The target is a metalloregulator of the ArsR/SmtB family of transcription factors, from a Myxococcota bacterium. Its site is a largely helical surface near the N-terminus, together with a stretch toward the C-terminus.

Target sequence: MAGFDDLEYPAGVFKALSHAVRLYIMERLSEKDYCVQELTALIGYDISTVSKHLSVLKSAGLICSRRDGNCIYYSLKATCVTGFVSCIRAMNEKNTDSPDSCMCKTCDSED

Starting binder, a 93-residue minibinder: SLSSKSKRRLRRKAEELAEEHAKEAKSPKFKEFIRLMFLTFVKMVNEDGGEEVPFLIGILENLKSKSKGRRRRIIKKMIDSFNELMKFVKENQ

Predicted starting complex, target first:
């Protein structure tokens, strides 16, 4: 199957994960379930902003929600994303720690 | 924001570029990655205005820095293609 058609769902997931706050949320939810108030306190943004990010993740099928008393709790639905988040963290960390590495660029870029 | 006509043109252009670069790649997984990146770009622009495109380019720059030979060359071409597609987007807003 050529072209884009069979990639619509994966591309939607990738777009949903293309934000630092949403990656942070996914990492937190890999540890345990959180209610929106707990996530808001951890992130430091207002609740409406955090709720918008949660909605994006939920619409992409990455998390689910349940009402428990007066709180709405969120849990990780797509456990395979744990590996993706770890990969992205490693990429960002090495990009920062690789000293914008002239050595790597020199070895690869000469030719 | 782009018109519906321009959104379809963007998708078509992106698909053509994705297939061009995918033909150069040897690994089926890398071909799929190329297509995924271009479709993700299209969705970012057409659905959300492209605000998160720099995150996507950052991923490619990081991968380029860790790549050699054919893979590095293809990733560089992908980044160039995204820059050209953003130029198309700006010209058609």
């Amino acid at each position: 199957m050529a072209g884009f058609d069979d990639l619509e769902y994966p591309a939607g997931v990738f777009k949903a994960l293309s934000h630092a706050v949403r990656l942070y949320i996914m990492e937190r939810l890999s540890e345990k379930d959180y209610c929106v108030q707990e996530l808001t306190a951890l992130i430091g943004y207002d609740i409406s902003t955090v709720s918008k990010h949660l909605s994006v993740l939920k619409s992409a099928g990455l998390i689910c929600s349940r009402r428990d008393g007066n709180c709405i709790y969120y849990s990780l639905k797509a456990t395979c994303v744990t590996g993706f988040v770890s990969c992205i963290r490693a990429m960002n960390e090495k990009n920062t720690d690789s000293p914008d590495s002239c050595m790597c660029k020199t070895c690869d870029s000469e030719d | 924001s782009l018109s519906s006509k321009s959104k379809r043109r963007l998708r078509r252009k992106a698909e053509e570029l994705a297939e061009e670069h995918a033909k150069e790649a040897k690994s089926p997984k890398f071909k799929e990655f190329i297509r995924l990146m271009f479709l993700t770009f299209v969705k970012m622009v057409n659905e959300d205005g492209g605000e998160e495109v720099p995150f996507l380019i950052g991923i490619l720059e990081n991968l380029k820095s860790k790549s050699k030979g054919r893979r590095r060359r293809i990733i560089k071409k992908m980044i160039d293609s995204f820059n050209e597609l953003m130029k198309f987007v700006k010209e058609n807003q």

At the outset, binder helix 1 lies against target Phe4, helix 2 runs along target Leu7 to Lys15, and helix 3 reaches target Phe14, Ser18, His19, Arg22 and Met91. All structures and binding effects described here, however plausible, are computed and not measured. Each mutant changes the binder and is compared with the working design, the best one so far.

N62V+K66F+K68L is predicted to make binding much weaker. Binder Asn62 originally rests on target Met91, while Lys66 and Lys68 have no lasting partner, and the mutant cannot be placed reliably on the target. Three polar side chains become hydrophobic together, so no single change can be blamed.

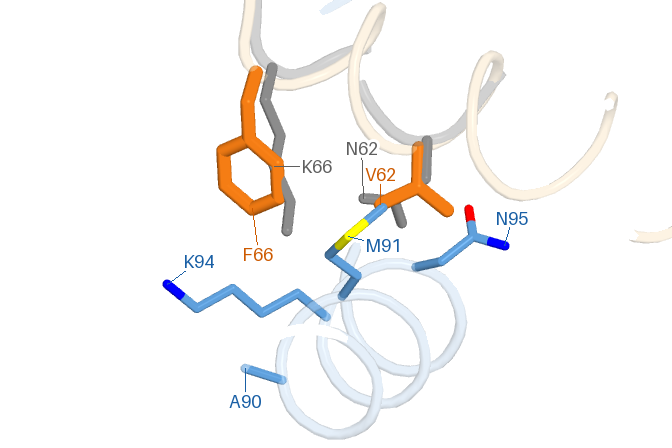
K66F and N62V, overlaid on the earlier pose near target Ala90, Met91, Lys94 and Asn95, with old side chains in gray, new ones in orange and target residues in blue. Dashes in these pictures mark polar contacts in a single prediction; the text follows the consensus of the predictions, so the two can differ.

With E15K+L39A+E52M, predicted binding drops sharply, and no dependable binding mode remains. In the working design, binder Glu15 touches target Phe4, Leu39 sits among target Phe4, Leu7, Glu8 and Ala11, and Glu52 pairs with target Arg22. Alanine probably leaves a cavity and methionine cannot form the salt bridge, but these effects are not separated.

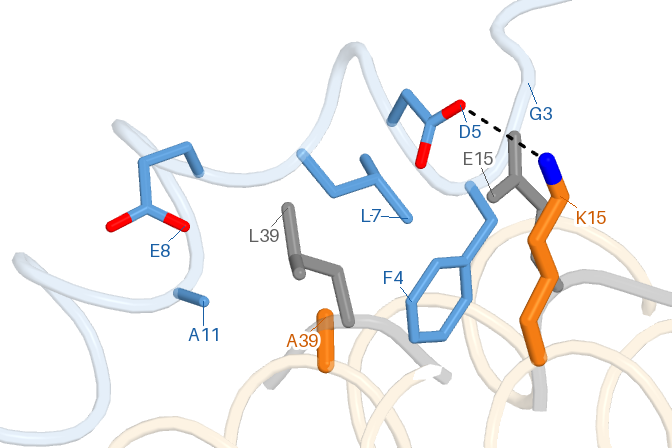
L39A and E15K beside target Phe4, Asp5, Leu7, Glu8 and Ala11.

Relative to the working design, A14P+E19D+L56A makes the modelled interaction much weaker and leaves its geometry uncertain. Beforehand, binder Ala14 contacts target Phe4 and Leu56 contacts target Phe14, whereas Glu19 has no steady partner. Proline may distort helix 1, and alanine at position 56 may leave target Phe14 poorly covered.

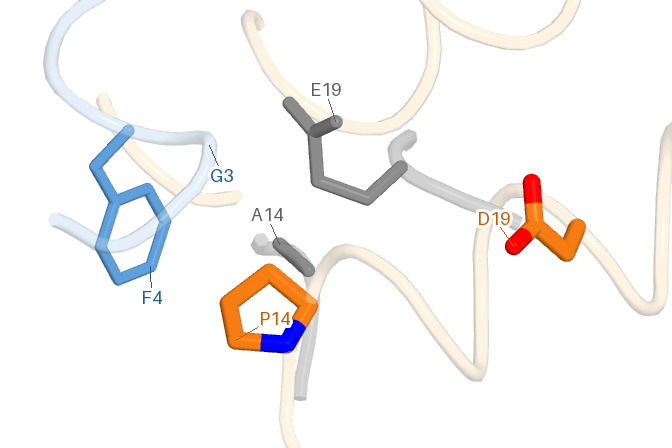
A14P and E19D near target Gly3 and Phe4.

The expected effect of E15Q+E32A+M44F on affinity is strongly detrimental, again without a reliable pose. Binder Glu15 lies on target Phe4, Glu32 grazes target Leu7, and Met44 lies along target Lys15. A rigid ring may fit there less well than flexible methionine, although any of the changes could be responsible.

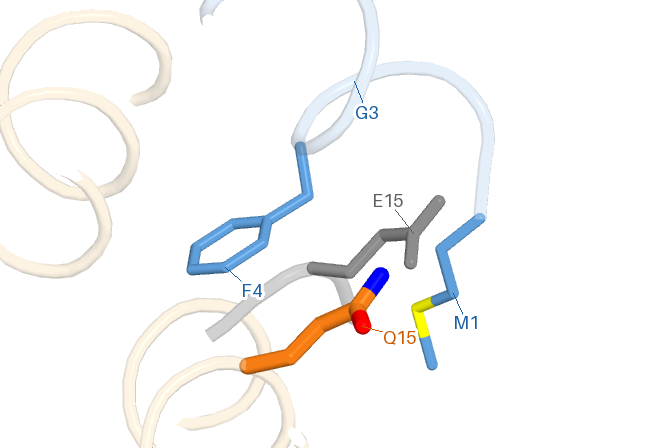
E15Q near target Met1, Gly3 and Phe4.

L39I+E52L+K66R makes predicted binding much weaker, and the binder finds no well-defined position. The mutant reshapes binder Leu39, near target Phe4 and Leu7, and removes the charge through which Glu52 pairs with target Arg22. Binder Lys66 has no stable contact to lose, so suspicion falls mainly on the other two changes.

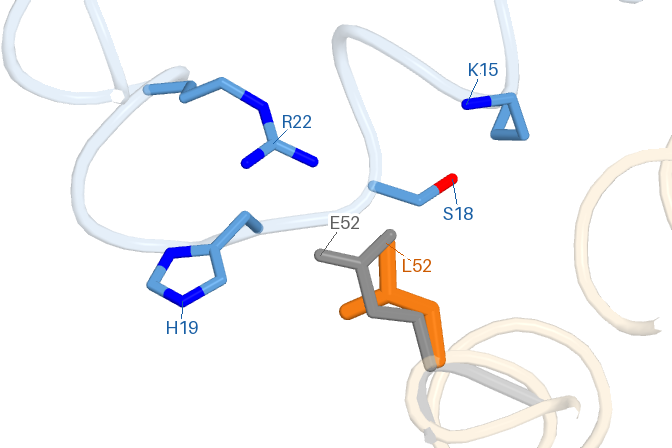
E52L, overlaid on the earlier pose near target Lys15, Ser18, His19 and Arg22.

Given K68N, predicted binding stays about level. Neither lysine nor asparagine at this loop position engages the target consistently. Binder Lys66 gains a hydrogen bond to the backbone of target Met91, without evident benefit, and the change is not kept.

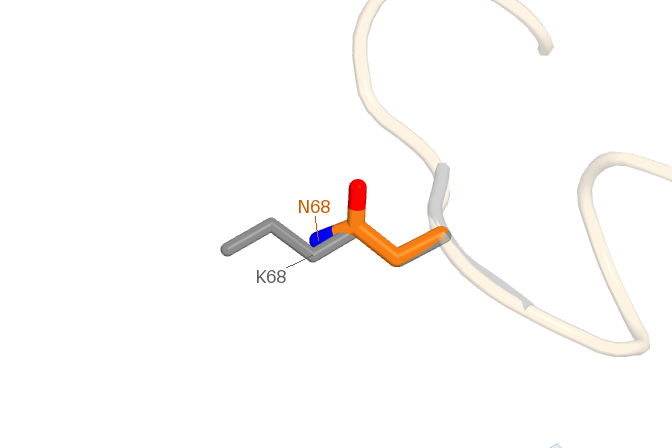
K68N, with no target residue close enough to be drawn.

Compared with the working design, E19M leaves the modelled interaction neither stronger nor weaker. This helix 1 position makes no steady target contact with either side chain. Elsewhere, binder Arg35 picks up contacts with target Gly3, Asp6 and Leu7, but these bring no net gain, and the starting binder remains the working design.

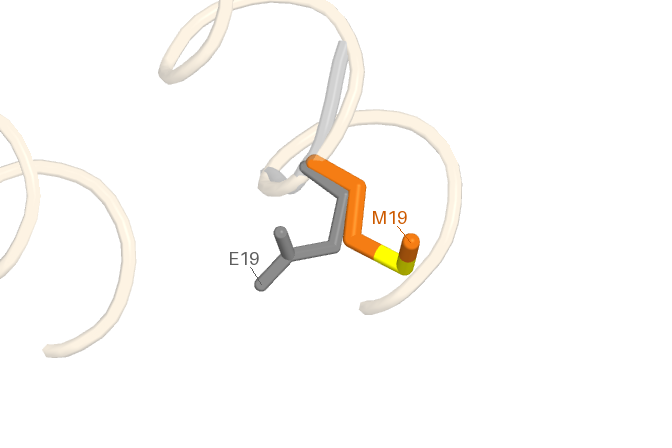
E19M, shown with no target residue in range.

The predicted effect of L39I alone is strongly detrimental. Binder Leu39 fits among target Phe4, Leu7, Glu8 and Ala11, whereas the isoleucine mutant has no trustworthy pose. Isoleucine is equally large and hydrophobic but branches next to the backbone, which suggests that shape matters here. This change could by itself account for the loss seen with L39I+E52L+K66R.

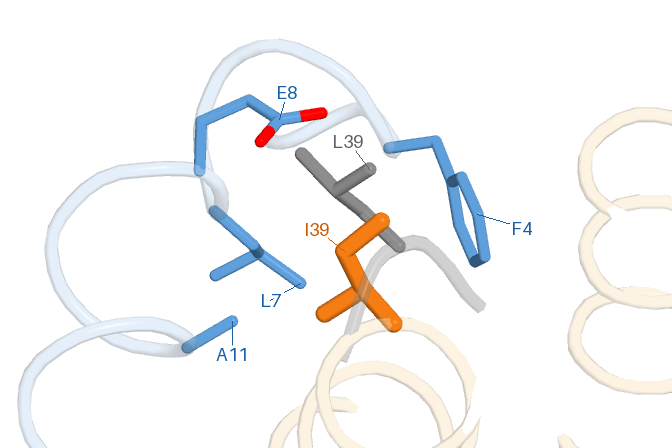
L39I among target Phe4, Leu7, Glu8 and Ala11.

R35L is predicted to make binding stronger, and it enters the working design. Binder Arg35 only brushes target Gly3, Phe4 and Leu7, whereas leucine settles against Leu7. A compact nonpolar side chain plausibly suits this hydrophobic patch better than a long charged one. Binder Arg71 also gains a contact with target Cys107, while Lys43 loses one with target Lys15.

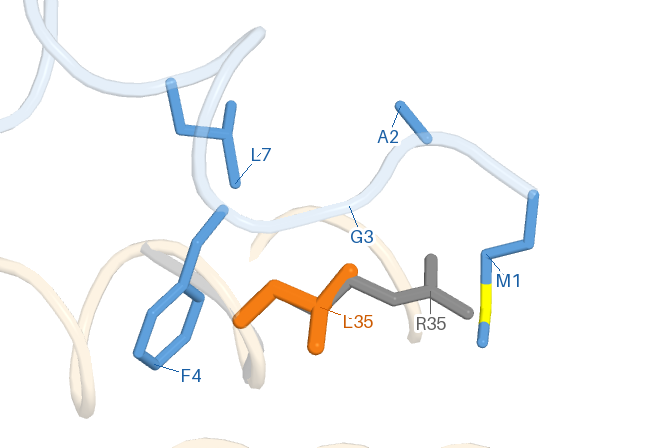
R35L beside target Gly3, Phe4 and Leu7.

With E15K+G58N+E91K, predicted binding rises, and all three changes are carried forward. Binder Lys15 keeps the contact that glutamate makes with target Phe4 and adds a salt bridge to target Asp5, while positions 58 and 91 have no steady partner before or after. Binder Leu35 now also meets target Phe4, as Ala14 and Phe38 lose touch with it. The new charge pair is a plausible cause, but E15K is not tested alone.

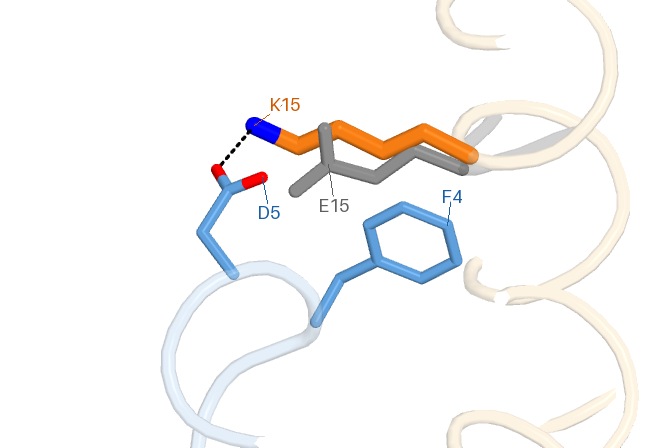
E15K beside target Phe4 and Asp5.

Relative to the working design, L17K makes the modelled interaction much weaker, with no reliable pose. Binder Leu17 has no steady target contact, so the interface does not explain the loss. The leucine may support the binder's own fold, where a charge would be poorly tolerated.

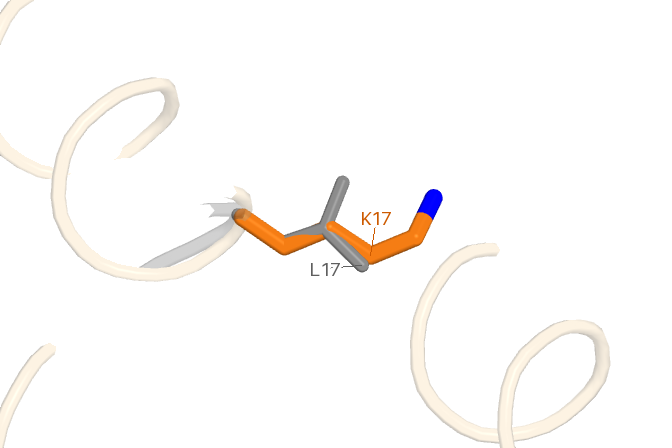
L17K, overlaid on the earlier pose with no target residue nearby.

The expected effect of L35V on affinity is strongly detrimental. Binder Leu35 by now covers target Gly3, Phe4 and Leu7, and with valine the complex is no longer well defined. Valine is shorter and less favorable in a helix than either leucine or the original arginine, so hydrophobicity alone appears insufficient.

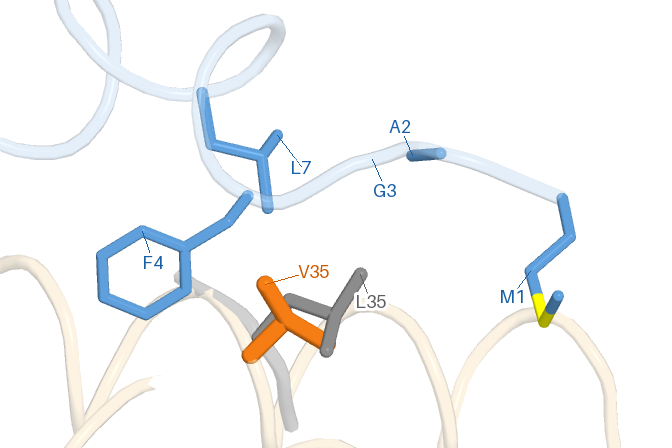
L35V near target Gly3, Phe4 and Leu7.

E32W makes predicted binding much stronger and joins the working design. Both glutamate and tryptophan lie against target Leu7, but the indole ring offers a broad nonpolar face that probably suits it better. Farther away, binder Phe55 gains contacts with target Ile88 and Asn92, and Asn58 forms a hydrogen bond to the backbone of target Asn92. Part of the benefit may therefore come from closer seating of helix 3.

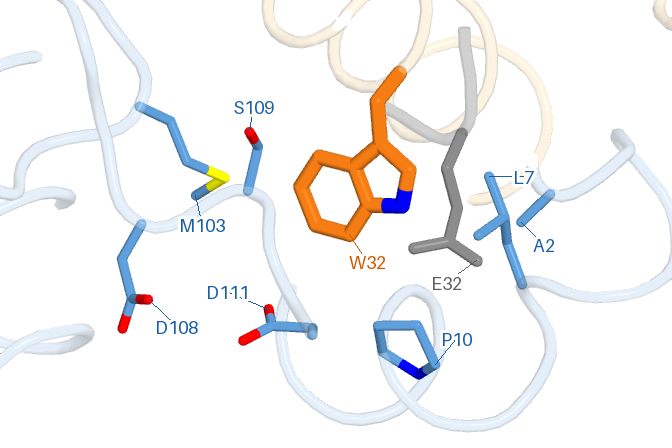
E32W near target Ala2, Leu7, Pro10 and Met103.

Given K15E+K29Y+L35S, predicted binding drops sharply. Binder position 15 still touches target Phe4 but loses its salt bridge to Asp5, and position 29 exchanges target Thr106 for Met103. Serine at position 35 only skims target Phe4 and Leu7, where leucine rests on Gly3 and Phe4. Renewed contacts from binder Arg11, Ala14 and Phe38 to target Phe4 do not compensate. The losses at positions 15 and 35 agree with earlier mutants, though their shares are unknown.

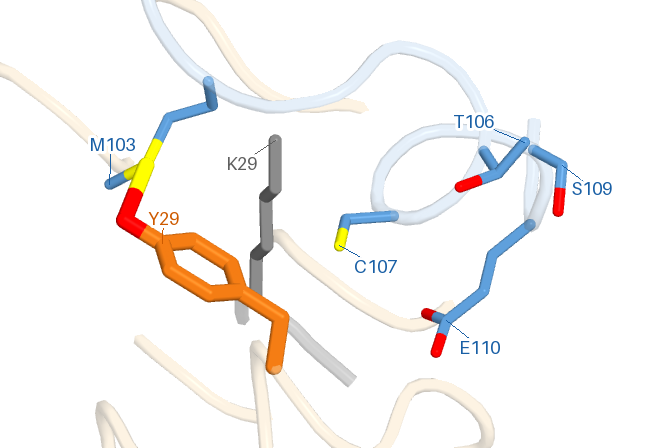
K29Y near target Met103, Thr106 and Cys107.

Compared with the working design, R11N makes the modelled interaction much weaker and leaves the pose unresolved. Binder Arg11 forms salt bridges with target Asp5 and Glu8. Asparagine is short and neutral, and so probably cannot hold this acidic patch.

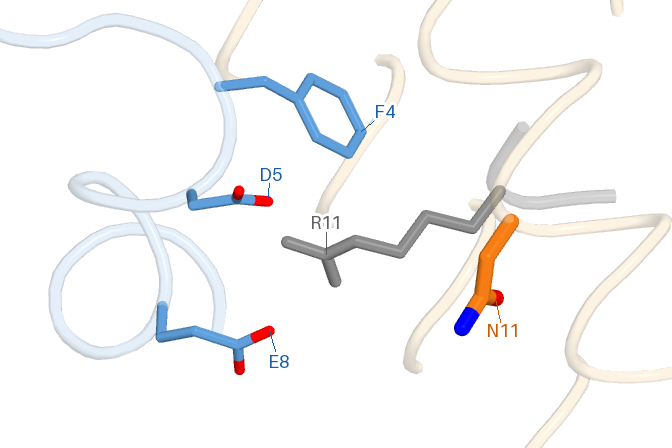
R11N beside target Phe4, Asp5 and Glu8.

The predicted effect of F55H on affinity is detrimental. Binder Phe55 spans target Ser18, His19, Leu23, Ile88 and Asn92, whereas histidine retains only Ser18 and His19. The smaller, more polar ring seems less suited to the hydrophobic Leu23 and Ile88. Binder Asn58 also loses a hydrogen bond to target Asn92, and new bonds from Asn62 and Lys66 to the target backbone do not offset the losses.

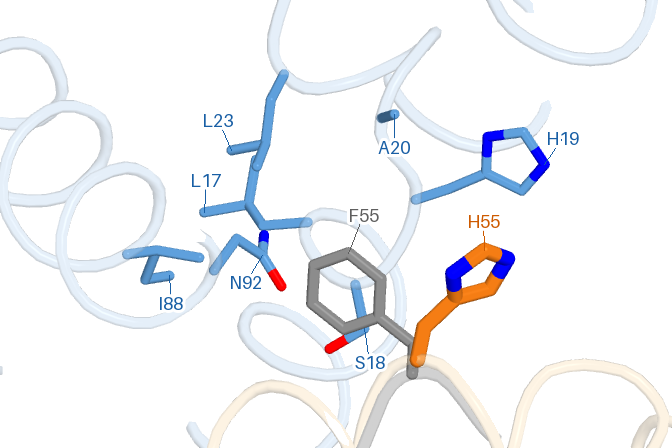
F55H among target Ser18, His19, Leu23, Ile88 and Asn92.

The best design overall is E15K+E32W+R35L+G58N+E91K, which has a confidently modelled interface and is predicted to bind far more strongly than the starting binder.

Final sequence: SLSSKSKRRLRRKAKELAEEHAKEAKSPKFKWFILLMFLTFVKMVNEDGGEEVPFLINILENLKSKSKGRRRRIIKKMIDSFNELMKFVKKNQ

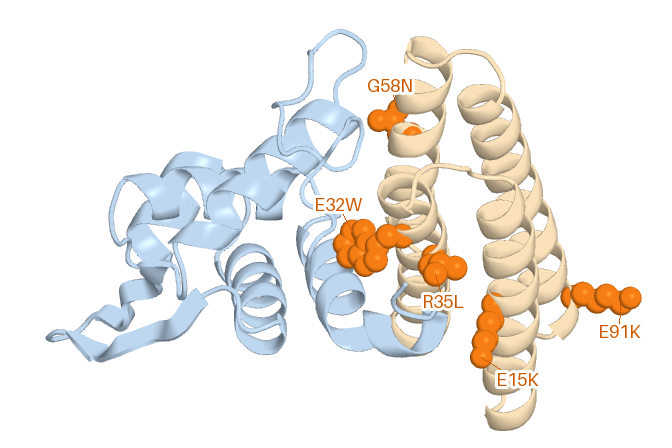
The whole final complex, with the target in pale blue, the binder in pale orange and side chains that differ from the start as orange spheres.

The predictions favor a binder whose helix 2 covers the hydrophobic patch around target Phe4 and Leu7, with tryptophan at position 32 and leucine at 35 and 39. They favor positive charge facing target Asp5 and Glu8, supplied by binder Arg11 and, less certainly, Lys15. On helix 3, they favor phenylalanine at position 55 to reach target Leu23 and Ile88. The final model also places binder Leu36, Met37, Leu56 and Ile59 against target Phe14, Glu47 and Asp48 against target Lys15, Glu52 against target Arg22, and Asn58 and Asn62 against target Asn92, although the need for these contacts is not tested individually.

Binder positions 19 and 68 tolerate the single changes tried there. The predictions argue against valine at 35 or isoleucine at 39, a short neutral residue at 11, a polar ring at 55, and a charge in place of binder Leu17, even though that residue makes no steady contact with the target.